# A nanobody against a YCII-related domain-containing protein

The target, a YCII-related domain-containing protein from Intrasporangiaceae: MSTDRPPGAPARFDVRTVVYLRRGTNPPDLPEDESTALHHAHLAHLADLANRGIIVANGPLLDKSDETIRGMSIWSVDPVEARRLAEQDPAVRAGRFRVDVARWAVASGRIAFPEHAGPVGSEVAFEDL

The starting nanobody, numbered sequentially along its chain: QVQLQESGGGLVMTGGSLRLSCAVSGRTDDILVIAWFRQAPGKEREFVSGMFWNPGYPYSADSVKDRFTISRDKTKNTVYLQMNSLKPEDTAVYYCAASPRLPKKSLRSPDAYDYWGQGTQVTVSS

Co-folded model of the target and the binder:
């Protein structure tokens, strides 16, 4: 039985949940002070998840060609749980933002992640991709 | 399928304090925003104070923000309105209101809110 990999391909990957925050398709048109309050509620939601270790990294994406993308974050939970939690965000529920959730497989050892930066079993072999 | 029940109203002297409660039941995970409104006799319903339900971030009207504070008890599904330094012009029926969504225009409009309590009377005497 052959399990050959291409030469130079990584043997193993760290798999991480990634959440993209994008501009909503039908955003609310609130007065400035209410819009600011919604943004602050959004930031409070993210801060709570970060303090709980669920969001391990978060930030804006810069110089992107797709202007609908606002930012990206790396989450320590699987994609189903990440989507569930991200959809509780008041800005997502309000339609200001929408989320895309994906798994990112990066060759093991190329990025140093914090401990518990992924669910149990989040390191995978090339063959299991 | 959200039910709201206000309590804590009553008669209080000018300068006094009162805390209103709004007990929230039913599909409470559907709520996006919750707010207090008030209506004095012969007047329109007026926004008092509001908050995003989860994680509980407040917004308030300017005329009351120094005297009234909205808060939430996460464990009891209860929202409070702490009213300090009460004035006769605060006399009104106070309503709790909630919505699962934002309106296109303003959170301060009664039209933004789908669910309403029956109200509690606050009377501030000289």
């Amino acid at each position: 039985m052959s399990t050959d990999r291409p030469p130079g391909a990584p043997a193993r990957f760290d798999v991480r949940t990634v959440v993209y925050l994008r501009r909503g398709t039908n955003p609310p048109d609130l007065p400035e002070d209410e819009s600011t309050a919604l943004h602050h509620a959004h930031l409070a939601h993210l801060a709570d998840l970060a303090n709980r270790g669920i969001i391990v990294a978060n930030g804006p994406l810069l110089d992107k060609s797709d202007e609908t993308i606002r930012g990206m974050s790396i989450w320590s939970v699987d994609p189903v749980e990440a989507r569930r939690l991200a959809e509780q965000d008041p800005a997502v529920r309000a339609g200001r933002f929408r989320v895309d959730v994906a798994r990112w497989a990066v060759a093991s050892g190329r990025i140093a992640f914090p401990e518990h930066a992924g669910p149990v079993g989040s390191e995978v072999a090339f063959e299991d991709l | 399928q959200v039910q709201l029940q206000e309590s804590g109203g009553g008669l209080v002297m000018t300068g006094g304090s009162l805390r209103l409660s709004c007990a929230v039941s039913g599909r409470t995970d559907d709520i996006l925003v919750i707010a207090w409104f008030r209506q004095a006799p012969g007047k329109e319903r007026e926004f008092v104070s509001g908050m995003f339900w989860n994680p509980g971030y407040p917004y308030s009207a300017d005329s009351v923000k120094d005297r009234f504070t909205i808060s939430r008890d996460k464990t009891k599904n209860t929202v409070y309105l702490q009213m300090n330094s009460l004035k006769p012009e605060d006399t009104a029926v106070y309503y709790c209101a909630a919505s699962p969504r934002l309106p296109k225009k303003s959170l301060r409009s009664p039209d933004a809110y789908d669910y309403w309590g029956q109200g509690t009377q606050v009377t501030v005497s000289s």

The target's site comprised a helical stretch from D33 to H45, the loop preceding it, and a second segment from Q88 to G95. The nanobody's CDR1 lay against target P90, R93 and A94, its CDR2 covered the helix from A37 to H45, and its CDR3 reached the acidic pair D33 and E34.

Every structure and outcome here was computed rather than measured in an assay. Each mutant was compared with the parent sequence, meaning the best design up to that point.

## 1. F52N+Y59R

With F52N+Y59R in place, the nanobody was predicted to bind far worse. In the parent, CDR2 residue F52 rested on target A37, L38 and A41, while Y59 only grazed A37. The mutant could not be placed reliably on the target. Losing a ring from that nonpolar patch was a plausible cause, though the swaps were not separated.

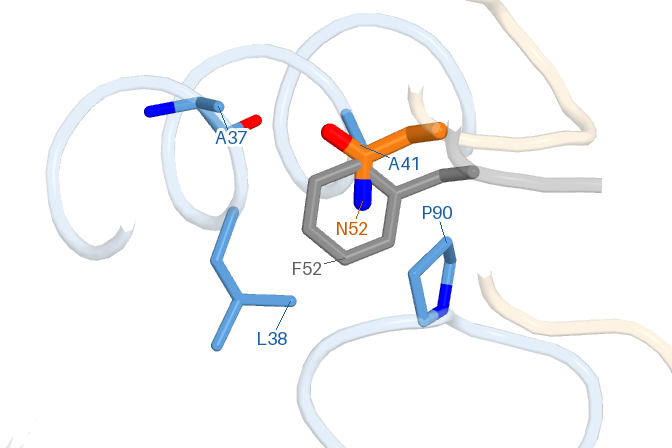
F52N near target A37, L38, A41 and P90, with the old side chain gray, the new one orange and target residues blue. Throughout, dashed lines are the polar contacts of just the one model drawn; the discussion ignores those that don't recur across predictions.

## 2. F52I+Y57K

On acquiring F52I+Y57K, the nanobody formed a complex modelled as less stable. Its I52 kept the phenylalanine's contacts and added target P90. Its K57 still lay against target H40 and A41 and reached A37, but lacked the tyrosine's hydrogen bond to H40. Either lost ring could have mattered.

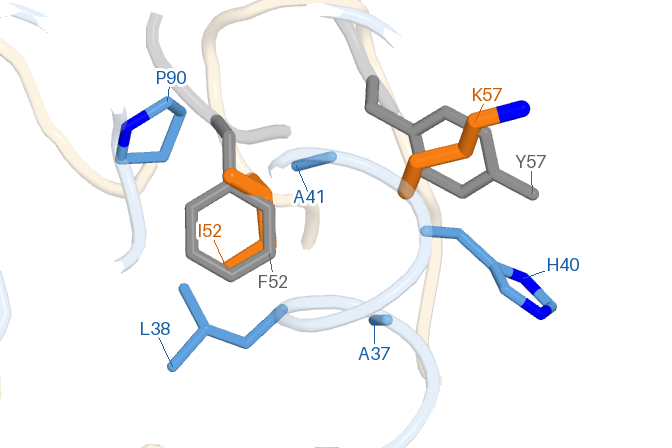
F52I+Y57K with target A37, L38, H40, A41 and P90.

## 3. P55Q

P55Q appeared in the model to impair binding. The CDR2 proline had fitted against target A44, H45 and P90; glutamine exchanged H45 for A41, and binder L32 lost touch with target A94. A compact, rigid ring probably suited this surface better than a flexible polar chain.

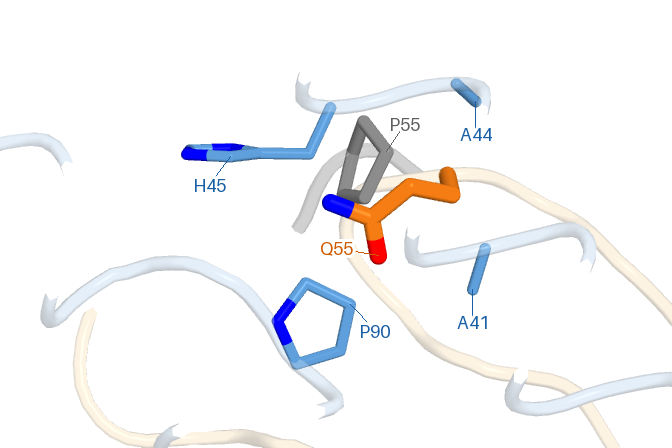
P55Q with target A41, A44, H45 and P90.

## 4. R108P

R108P left the nanobody a weaker predicted binder. The CDR3 arginine had formed salt bridges with target D33 and E34, whereas proline merely brushed E34. The acidic pair evidently favored a positive partner.

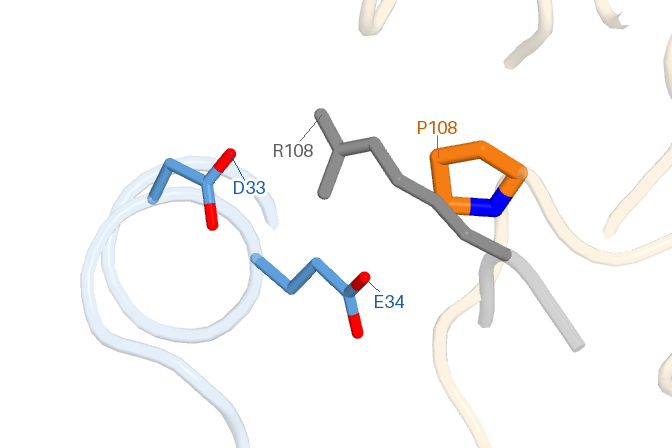
R108P with target D33 and E34.

## 5. R108K

With R108K, the nanobody was expected to bind better, and this mutant became the parent sequence. Lysine kept the positive charge and the salt bridge to target D33, but gave up the one to E34. The contacts alone did not explain the gain.

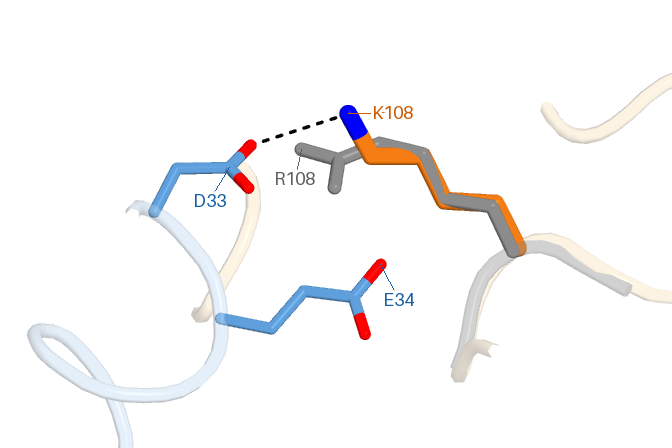
R108K with target D33 and E34.

## 6. D30S+Y57A

The complex carrying D30S+Y57A was computed to be less stable. In CDR1, S30 preserved the backbone hydrogen bond to target R93. In CDR2, A57 still touched target H40 and A41 and added A37. However, binder N54 lost the hydrogen bonds it made in the current parent, to target H45 and the Q88 backbone, suggesting that the loop had shifted.

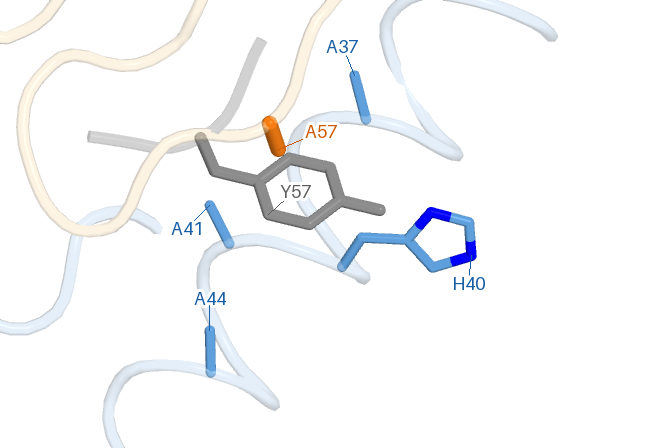
Y57A with target A37, H40, A41 and A44.

## 7. S109N

Modelling S109N indicated impaired binding. Neither serine nor asparagine at this CDR3 position touched the target consistently, so the contacts offered no explanation.

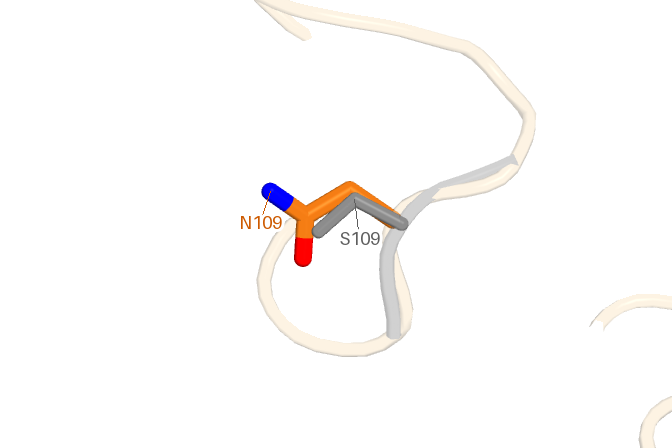
S109N, with no target residue close enough to be drawn.

## 8. F52G+K104S

F52G+K104S made the nanobody a far weaker predicted binder. In the parent, F52 covered target A37, L38, A41 and P90, while K104 in CDR3 scarcely reached target D29. No dependable bound arrangement emerged for the mutant. Stripping the side chain from position 52 seemed the likelier cause, although it was not tested alone.

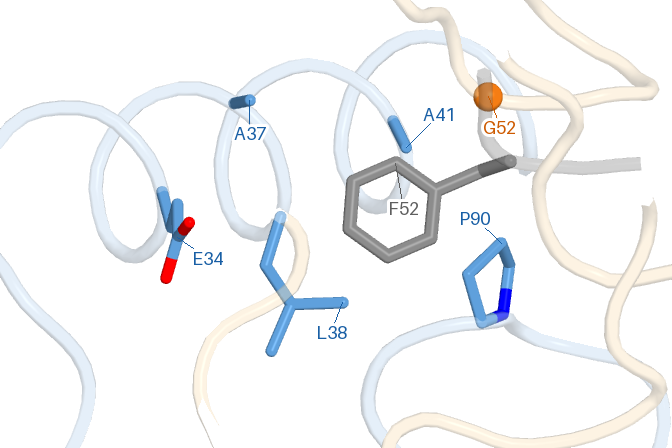
F52G with target E34, A37, L38, A41 and P90.

## 9. Y59W

With Y59W, the nanobody was predicted to bind worse. The larger ring settled against target E34 and A37, and binder K108 gained a salt bridge to E34. Yet binder N54 lost both hydrogen bonds, and P55 traded target A41 for H45. Extra bulk at one edge of CDR2 may have displaced the rest.

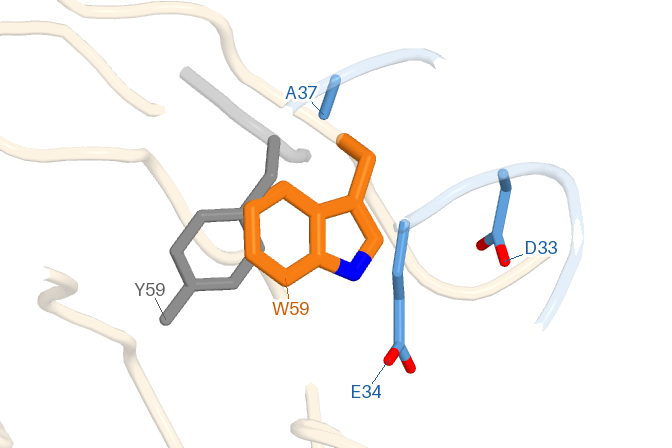
Y59W with target D33, E34 and A37.

## 10. D30S

Given D30S alone, the modelled complex was about as stable as before, and the parent sequence was retained. The hydrogen bond to target R93 came from the binder's backbone, which serine supplied just as aspartate had. This pointed to Y57A as the costly swap in mutant 6.

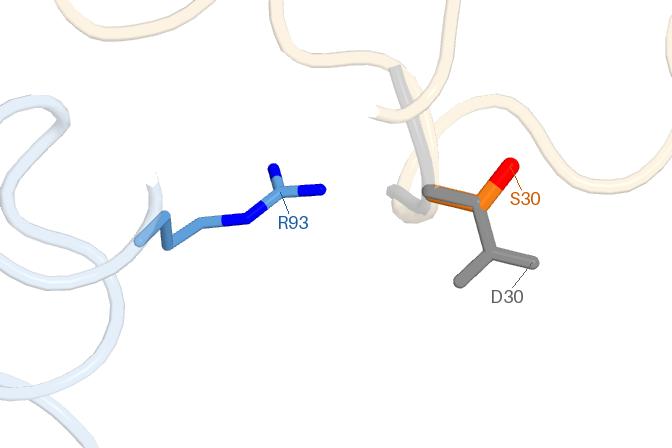
D30S with target R93.

## 11. K108R+D111E

K108R+D111E appeared to impair binding in the model. The restored arginine again bridged target D33 and E34, while binder position 111 made no lasting contact with either side chain. The result agreed with the preference for lysine in mutant 5, although D111E could also have contributed.

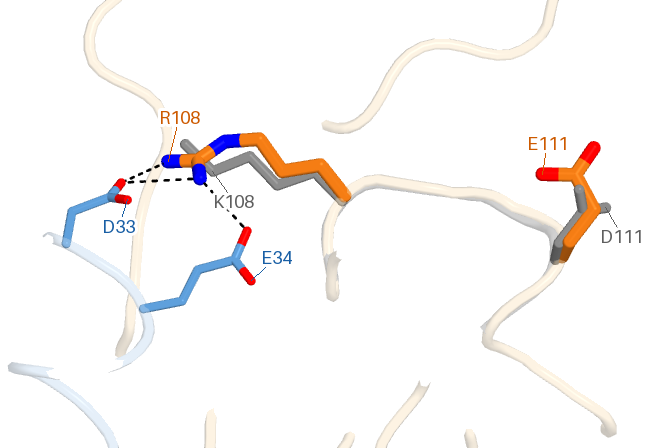
K108R+D111E with target D33 and E34.

## 12. Y57V

Y57V gave a weaker predicted binder. Valine lay against target H40 and A41 as tyrosine had, but binder N54 again lost its bonds to target H45 and Q88. The tyrosine's larger ring perhaps helped hold CDR2 where those bonds could form.

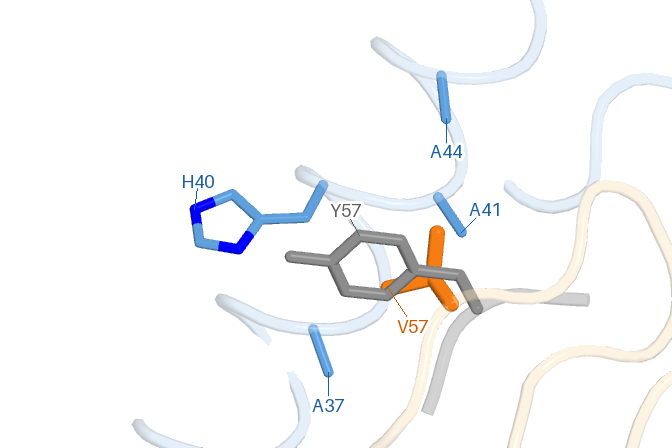
Y57V with target A37, H40, A41 and A44.

## 13. P58M

With P58M, the nanobody was expected to bind worse. The CDR2 proline had only skimmed target A37, and methionine found no regular partner. Binder P55 and Y57 gained contacts with target H45 and A37, respectively, so lost packing was an unlikely explanation. Proline may instead have restrained the loop's shape.

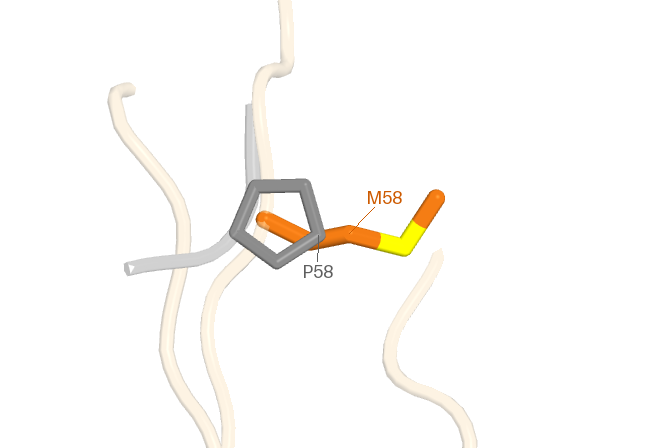
P58M, with no target residue close enough to be drawn.

## 14. F52H+P58M

Once F52H+P58M was introduced, the complex was computed to be far less stable, with no credible docked structure. P58M alone had been less damaging, which implicated F52H in the further loss. Histidine retained a ring, but a smaller, polar one, probably ill suited to target A37, L38, A41 and P90.

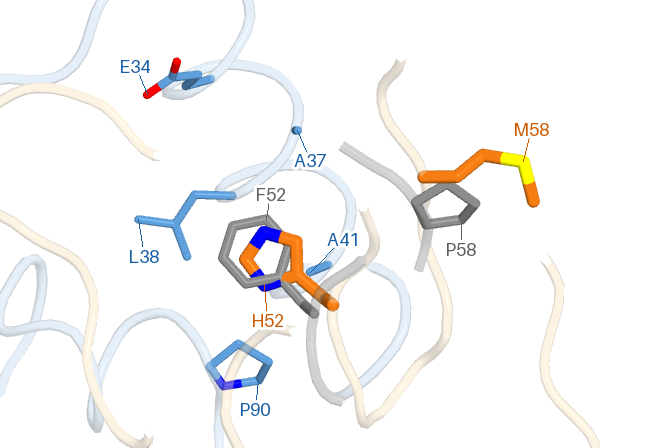
F52H+P58M with target E34, A37, L38, A41 and P90.

## 15. R101P+K105G

Modelling R101P+K105G indicated enhanced binding, and this mutant became the parent sequence. In CDR3, R101 had lacked a steady partner, whereas P101 rested against target R93. Binder K105 had grazed target D29, L30 and P31; G105 grazed only L30.

Binder L102 left target P28 and L30 and formed a backbone-to-backbone hydrogen bond with R93, while binder D30 lost its bond to that residue. Proline's rigidity, glycine's freedom or reduced positive charge near R93 might have favored this arrangement, but neither swap was isolated.

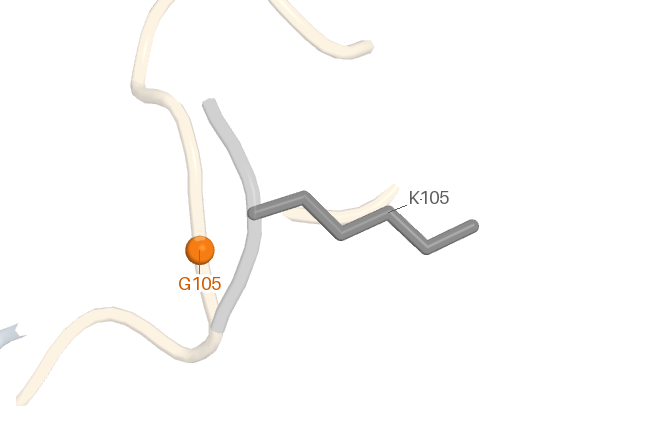
K105G, with no target residue close enough to be drawn.

## 16. F52Y+N54D

F52Y+N54D left the nanobody a weaker predicted binder. Its Y52 gained a hydrogen bond to the backbone of target E34 and kept A37, L38 and A41, but lost P90. Its D54 made neither of the asparagine's bonds to target H45 and Q88. Aspartate lacks the amide donor that a backbone carbonyl needs, though either swap could have been responsible.

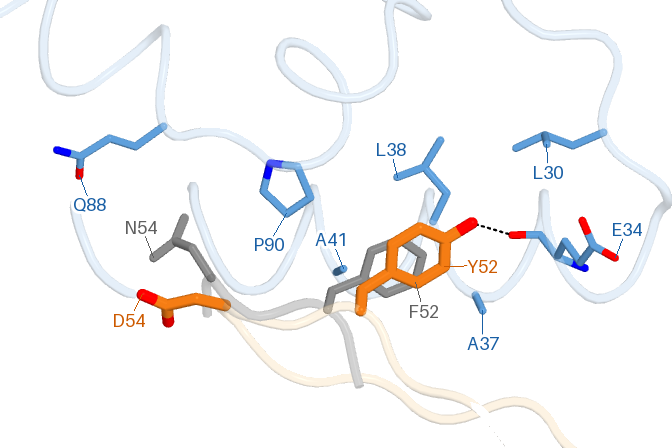
F52Y+N54D with target L30, E34, A37, L38, A41, Q88 and P90.

## 17. Y57G

With Y57G, the nanobody was predicted to bind worse. Tyrosine's packing against target H40 and A41 dwindled to faint contact with A37 and A41. As with alanine and valine here, binder N54 lost both hydrogen bonds, strengthening the inference that Y57 supported the loop.

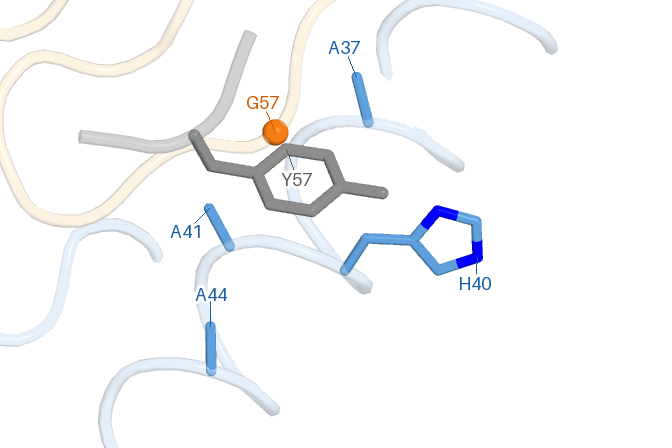
Y57G with target A37, H40, A41 and A44.

## The final design and the target's preferences

The best design overall was mutant 15, which carried R101P+K105G+R108K and was predicted to bind far better than the starting nanobody.

Its sequence: QVQLQESGGGLVMTGGSLRLSCAVSGRTDDILVIAWFRQAPGKEREFVSGMFWNPGYPYSADSVKDRFTISRDKTKNTVYLQMNSLKPEDTAVYYCAASPPLPKGSLKSPDAYDYWGQGTQVTVSS

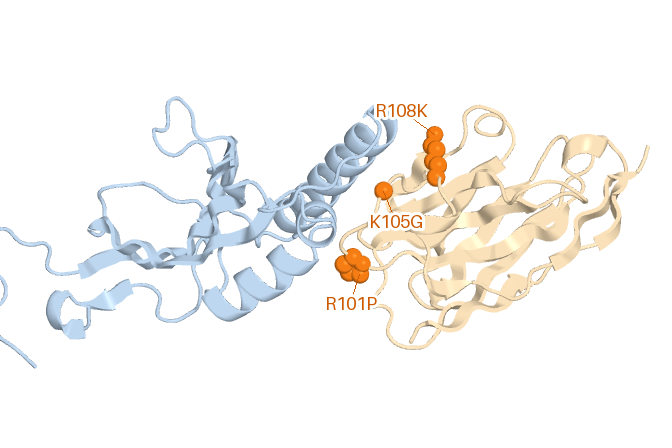
The final complex, with the target pale blue, the binder pale orange and side chains that differ from the start as orange spheres.

The predictions favored leaving CDR2 intact. Binder F52 supplied a nonpolar ring for target A37, L38, A41 and P90, and P55 a compact one for A41, A44, H45 and P90. Binder Y57 covered target H40 and A41 and seemed to position the N54 amide toward H45 and Q88.

Target R93 took backbone hydrogen bonds from binder D29, I31 and L102, with binder L32 and P101 packed against it. In CDR3, the predictions favored P101 and G105 as a pair, and a positive side chain at 108, preferably lysine, facing target D33. Binder S106 and the L107 backbone provided hydrogen bonds to target E34.

The changes to avoid, by these predictions, were small or polar residues at binder position 52 (always tested with a second swap), smaller side chains at 57, replacement of the prolines at 55 and 58, tryptophan at 59, proline at 108 and asparagine at 109. Added contacts did not compensate in the models when the N54 hydrogen bonds were lost.